# Editing a nanobody against a Faecalibaculum HicB-like antitoxin

The starting design was a 122-residue nanobody directed at a HicB-like antitoxin domain-containing protein from Faecalibaculum.

Target sequence: MTYQYPAAVFETEDGWTAVFPDLDGLTVSAATMEGLMEACREDMQAFLFAQKAQGAPLPQASGDITAQDVIRRYSLPYASGNMEEITVEA

Starting nanobody: ELQLVESGGGLVQAGGSLTVSCAASGFTFSSYAMGWSRQAPGKERELVAGITASGFTFYADTVKGRFTISRDNAKNTLYLQMNSLKPEDTAMYYCARLRFSPSGLDATPDYWGQGTQVTVSG

Predicted structure:
Amino acid sequence: MTYQYPAAVFETEDGWTAVFPDLDGLTVSAATMEGLMEACREDMQAFLFAQKAQGAPLPQASGDITAQDVIRRYSLPYASGNMEEITVEA
Amino acid sequence: ELQLVESGGGLVQAGGSLTVSCAASGFTFSSYAMGWSRQAPGKERELVAGITASGFTFYADTVKGRFTISRDNAKNTLYLQMNSLKPEDTAMYYCARLRFSPSGLDATPDYWGQGTQVTVSG
């Protein structure tokens, strides 16, 4: 089964940060984009595993959310970012 | 050679606290998710706490709020702080390297140590 969730991705002075609006604001950082994508997949898998283990329903993925929406929701200190779909097969 | 060596187990009274540690070697510790499993006599081994390479933590319901997993990547060491211990927490505790299943939402140990005994007396 494939799981997909959007993450807003921001470039920082020290690397990259991603924020998942549907995973309770799960935030992931890494020095490189490749490292960020790998960490996003791992942390997303861990989050979903914990939801399943608690018997909680998996979060519904947002369809038409923008990076600006995520900046606004969490009062993030970034001027702009890009939305990425993070995919794991589970 | 890959090694996971647990320490810090012992006898503690119910309501007490204990920290167990795991020294890791033979692999790039900072690149792997890690966890603690436990096995009580006559029971199946269960994963009670996990931490991803980036530091995201997760817990079994039976220990949530009482146990805290952490890692020190500079020292290649994994920790489990156990508070408010109960007799049912009595078990052998194993440090584990975790792999997430690509076809399921499961965190599965692919290596574990010899364990450290935690005994909680009432």

All structures and binding changes here were predicted computationally, not measured in the lab. Numbering runs sequentially along each chain, without an antibody scheme.

The nanobody sat mainly along the target helix bearing E42, D43, A46 and F49. In CDR2, T52 and S54 hydrogen-bonded to target D43, and A53 made a backbone hydrogen bond to target E42. Binder F56 lay against target L26, D43, A46 and F47, while F58 covered target A46 and F49.

In CDR3, F100 rested on target E42, Q45 and A46, P102 shared a backbone hydrogen bond with target A90, and L105 nestled among target Y3, L48, K52, L58 and A90. Binder A107 and framework L47 both met target F49, and framework D61 touched target Q54. This design was the first reference.

## 1. R99S/A107V

My read on R99S/A107V was a large gain in predicted affinity, and the pair entered the reference. Binder position 99 had no stable target contact as arginine or serine, while V107 lay against target F49 as alanine had. Valine may have covered that ring better, or losing arginine may have helped CDR3 settle; the step could not separate the two.

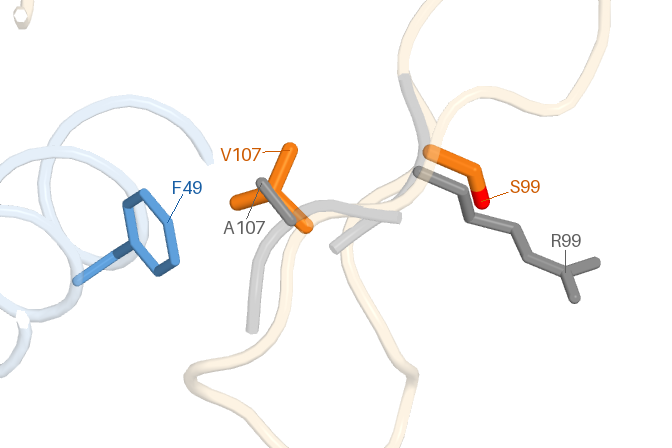
R99S/A107V beside target F49, with old side chains gray, new ones orange and target residues blue. Only one of the repeated predictions is pictured each time, with dashes for its possible hydrogen bonds; the discussion ignores those that don't recur across predictions.

## 2. G104N

As a result of G104N, predicted affinity increased, and the edit was kept. The CDR3 glycine had only grazed target Q45 and A90, whereas asparagine made a backbone hydrogen bond to target K52. Binder P102 gained contact with target V88, and S101 lost a backbone bond to target Q45. Replacing flexible glycine perhaps favored a better-fitting loop shape.

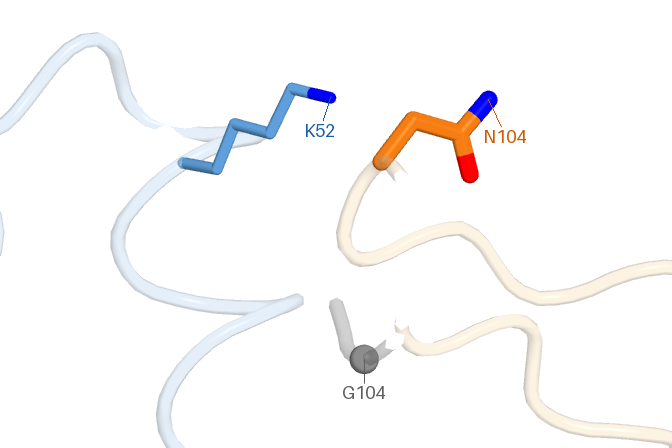
G104N near target K52, with the old binder laid onto the new pose.

## 3. P102Y

Where P102Y was made, modelled affinity slipped, so proline stayed. It had rested on target strand residues V88 and E89; tyrosine lay on target A90 instead, and binder S101 regained its backbone bond to target Q45. Proline's compact, rigid ring probably suited the strand better.

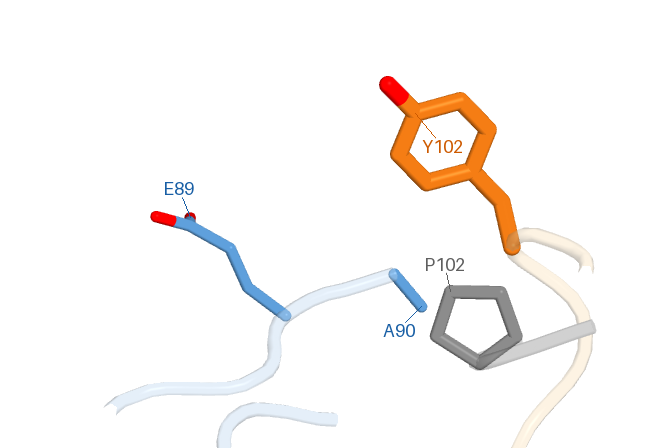
P102Y with target E89 and A90, the old binder superposed on the new pose.

## 4. F58H

F58H was predicted to make a far worse binder and was dropped. The CDR2 phenylalanine had covered target A46 and F49, but the variant could not be placed reliably. I suspect the smaller, more polar ring was a poor partner for that hydrophobic surface.

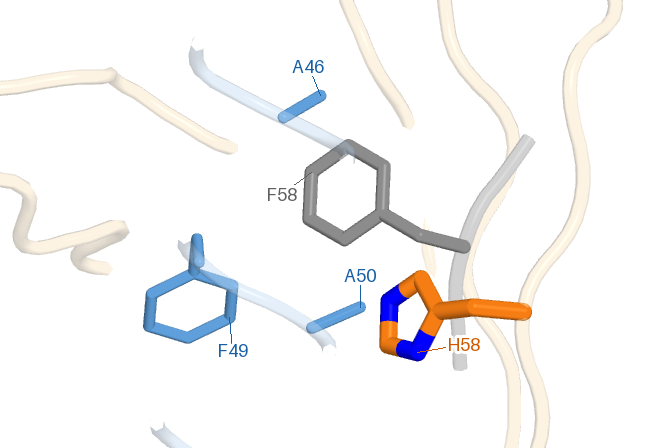
F58H with target A46, F49 and A50.

## 5. P109L

For P109L, the computed consequence for complex formation was a gain, and leucine joined the reference. Neither residue at this CDR3 position held a steady contact with the target, so the contacts did not explain the result.

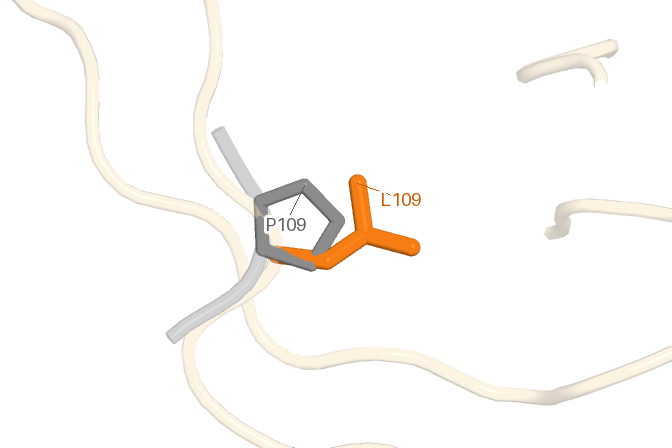
P109L, with no target residue close enough to draw.

## 6. S101D/V107P

I read S101D/V107P as a large loss in predicted affinity, and neither edit was kept. Binder D101 made a backbone hydrogen bond to target Q45, which serine had only brushed, and P107 still met target F49.

Around them, CDR3 traded contacts. N104 switched its backbone bond from target K52 to Q45, L105 left target L58 and gained Q45, D106 settled on target F49, and P102 lost target V88. The loop apparently sat less favorably, though either edit could have been responsible.

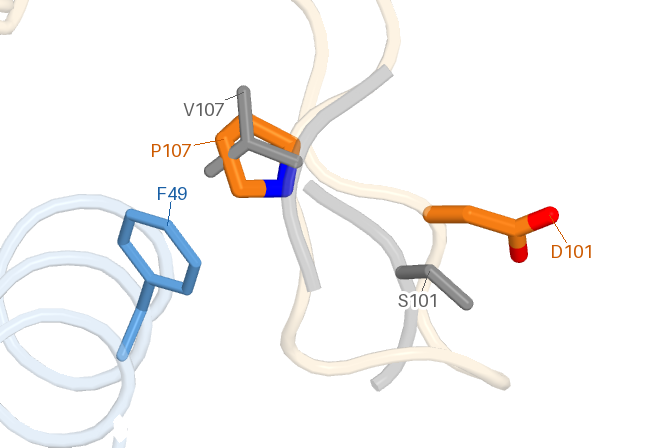
S101D/V107P beside target F49.

## 7. F100K

With F100K, expected affinity decreased sharply, and the reference stood. The CDR3 ring had spanned target E42, Q45 and A46, while lysine merely skimmed target E38. Binder P102 lost target V88 and gained Q45, and L105 picked up target K52. A positive charge near these acids seemed no substitute for broad aromatic packing.

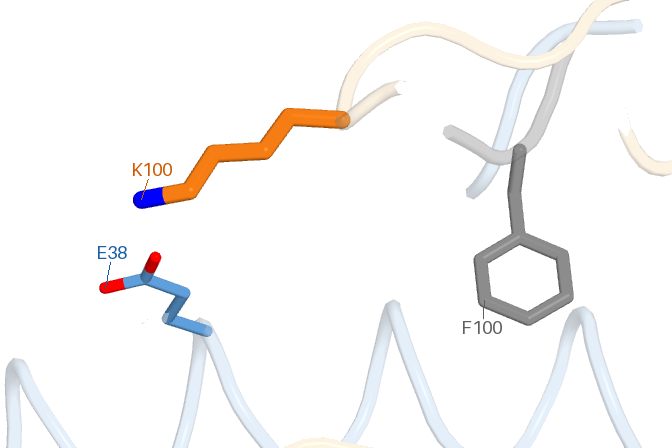
F100K near target E38, with the old binder laid onto the new pose.

## 8. F56V

Once F56V was made, predicted affinity fell steeply, and the edit was discarded. In CDR2, valine still reached target L26 and D43 but lost A46 and F47. Binder F100 gained target F49, without rescuing the design. Valine was probably too short to fill the site.

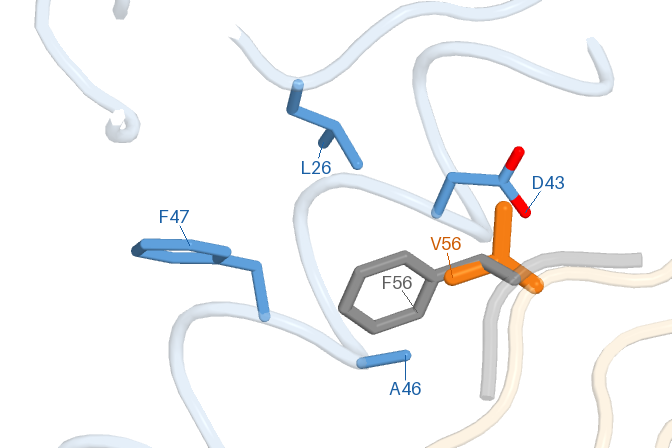
F56V among target L26, D43, A46 and F47.

## 9. F58W

F58W was modelled as a probably neutral change, so the reference kept phenylalanine. Tryptophan held the contacts with target A46 and F49 and added A50. Set beside histidine, this suggested that a large hydrophobic ring mattered here, while extra reach bought little.

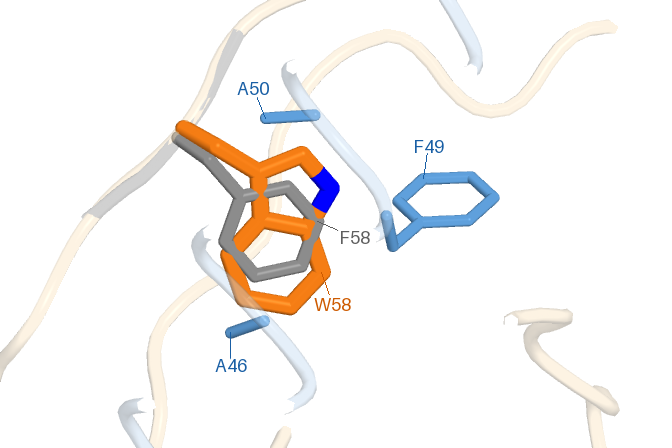
F58W with target A46, F49 and A50.

## 10. F56K

The predicted consequence of F56K for binding was a large loss, and it was not retained. No dependable binding pose emerged. Lysine might in principle pair with target D43, but its charge likely sat badly against target L26, A46 and F47, which the ring had covered.

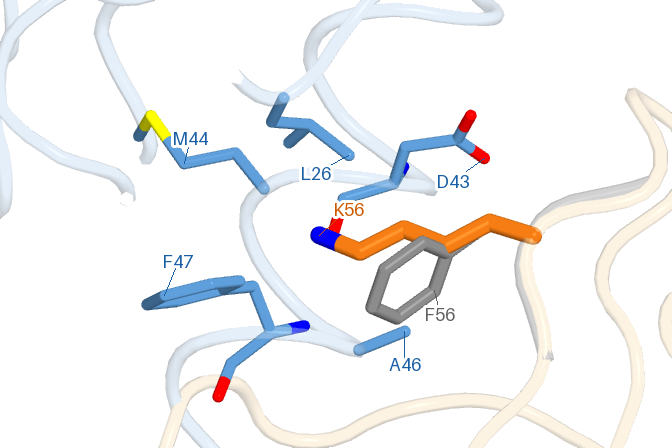
F56K laid onto the earlier design's pose, with target L26, D43, M44, A46 and F47.

## 11. A33N/V107Y

My reading of A33N/V107Y was a large drop in computed affinity, leaving the reference unchanged. In CDR1, N33 only grazed target E42, as alanine had. Binder Y107 kept target F49 and reached A46, hydrogen-bonding to its backbone. Meanwhile binder T52, A53 and F100 all lost their hold on target E42. Either larger side chain might have disturbed those neighbors.

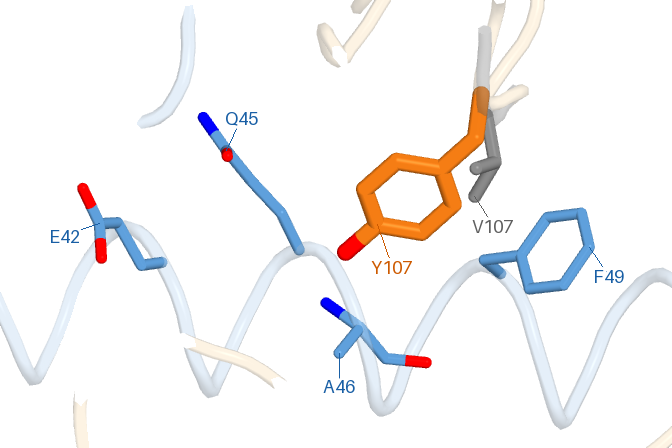
V107Y with target E42, Q45, A46 and F49.

## 12. F56W

After F56W, predicted affinity roughly held, and phenylalanine remained in the reference. Tryptophan retained target L26, A46 and F47 but not D43; binder F58 gained target A50, and F100 gained target F49. Unlike valine or lysine, another large aromatic seemed able to cover this patch.

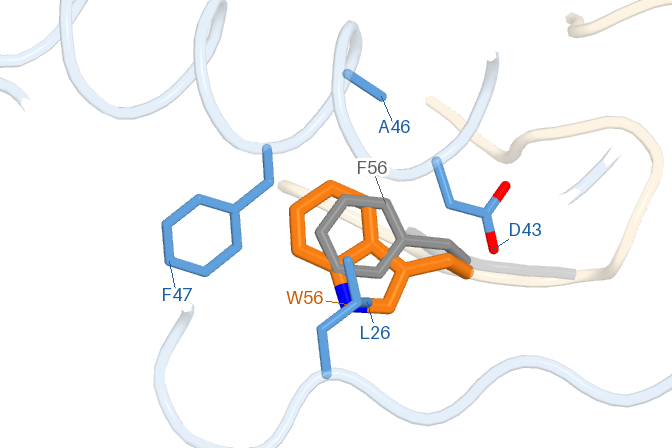
F56W among target L26, D43, A46 and F47.

## 13. S54K/S103T

Where S54K/S103T was introduced, modelled affinity dropped a long way, and both serines stayed. Binder K54 lay on target A39, giving up serine's hydrogen bond to target D43. In CDR3, S103 had rested on target A90, but threonine only brushed target M1 and A90, and P102 lost target V88. With both loops affected, I could not assign the loss to one edit.

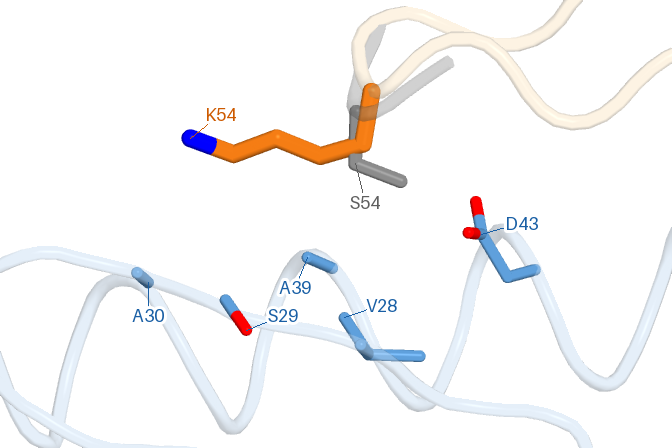
S54K with target V28, S29, A30, A39 and D43.

## 14. T52E/S54H

T52E/S54H gave a much worse predicted binder and was set aside. The variant had no trustworthy pose. Both CDR2 hydroxyls that had bonded to target D43 were gone, and glutamate may also have been repelled by target E42 and D43, although neither edit was isolated.

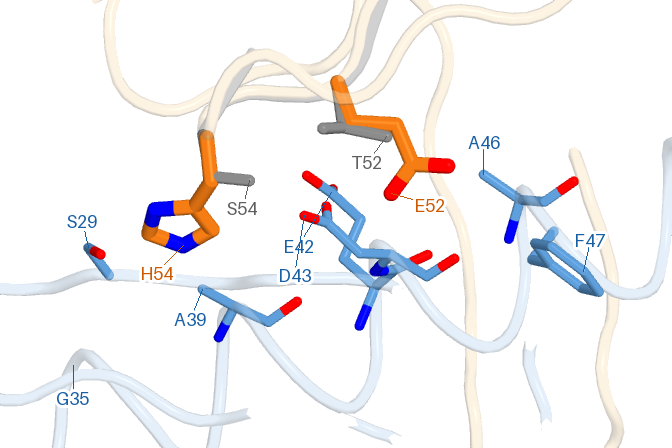
T52E/S54H laid onto the earlier design's pose, with target S29, G35, A39, E42, D43, A46 and F47.

## 15. T52N

For T52N, the computed effect on complex formation was a large loss, so threonine stayed. It had fitted against target E42 and D43 while hydrogen-bonding to the latter; with asparagine, the binder's placement was uncertain. Since asparagine can also donate hydrogen bonds, threonine's shape probably mattered alongside its polarity.

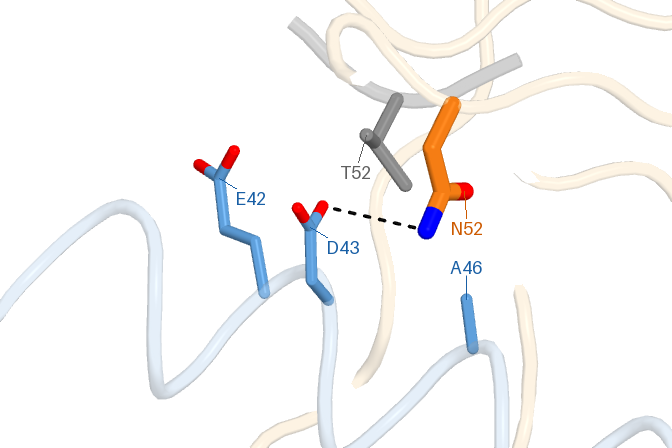
T52N with target E42, D43 and A46.

## 16. D106E

I read D106E as probably making no real difference to predicted affinity, and it was not carried forward. Both acids made only glancing contact with target F49, consistent with a CDR3 side chain at the interface's edge.

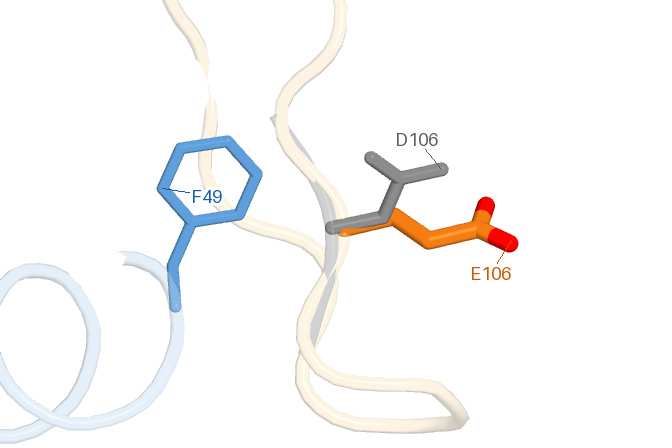
D106E beside target F49.

## 17. F100R

As a result of F100R, expected affinity decreased greatly, and the reference stood. The ring that had covered target E42, Q45 and A46 was gone, and no reliable pose was found. As with lysine, a flexible cation appeared unable to replace it.

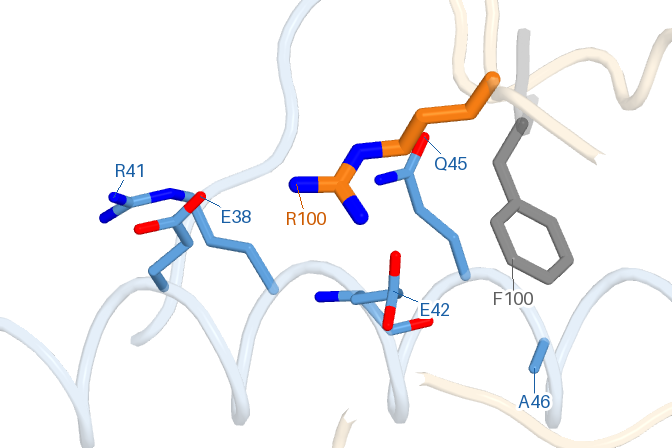
F100R laid onto the earlier design's pose, with target E38, R41, E42, Q45 and A46.

## 18. A33Q

With A33Q in place, predicted affinity fell sharply, and alanine was kept. The CDR1 glutamine pressed against target E42, which alanine had scarcely reached. Binder F100 lost target E42 and gained F49, while P102 lost target V88. Glutamine may have crowded F100 aside, echoing the lost target E42 contacts of A33N/V107Y.

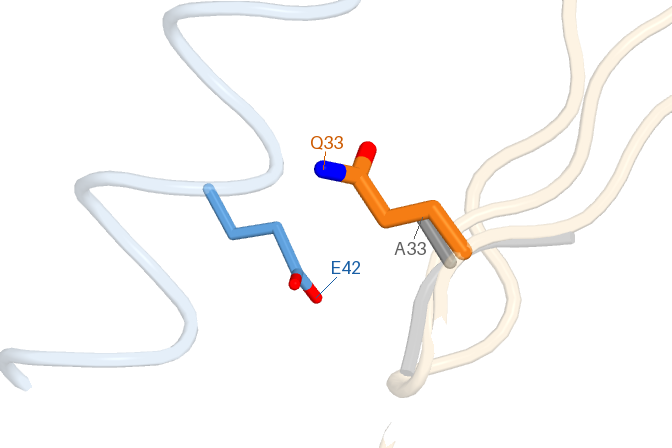
A33Q beside target E42.

## The final design

The best design carried R99S/G104N/A107V/P109L, all in CDR3. It was predicted to bind far better than the start, with a confidently modelled interface.

Final nanobody: ELQLVESGGGLVQAGGSLTVSCAASGFTFSSYAMGWSRQAPGKERELVAGITASGFTFYADTVKGRFTISRDNAKNTLYLQMNSLKPEDTAMYYCARLSFSPSNLDVTLDYWGQGTQVTVSG

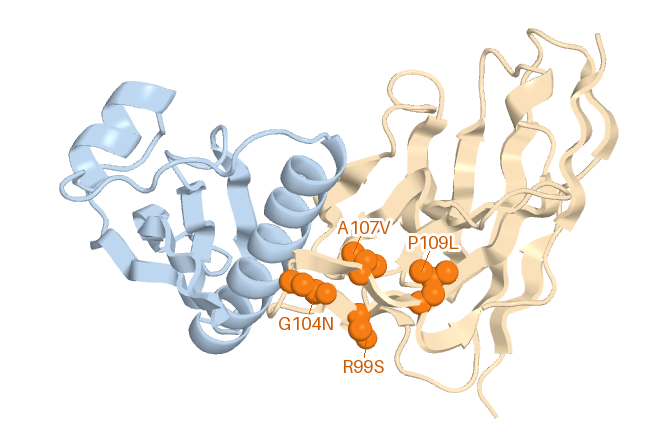
The final complex, with the target pale blue, the binder pale orange and side chains that differ from the start as orange spheres.

## What this target wants from a binder

The predictions favored hydrophobic rings laid along the target helix: phenylalanine or tryptophan at binder 56 and 58, and phenylalanine at 100. Beside them, they favored the small hydroxyl residues T52 and S54 facing target D43, and a small residue at binder 33 near target E42. The evidence for S54 came only from paired edits.

In CDR3, the preferred arrangement placed P102 on target V88 and E89, N104 in a backbone bond with target K52, and V107 on target F49. Binder L105, never edited, supplied hydrophobic contact with target Y3, L48 and L58. V107 shared its credit with S99, and L109 helped without steady contact, so positions off the interface also deserve attention.

The predictions argued against shrinking the ring at binder 56, making 58 more polar, putting positive charge at 56 or 100, or enlarging 33 or 52. Despite the acids on this helix, they favored close hydrophobic fit and well-placed hydrogen bonds over every added lysine or arginine.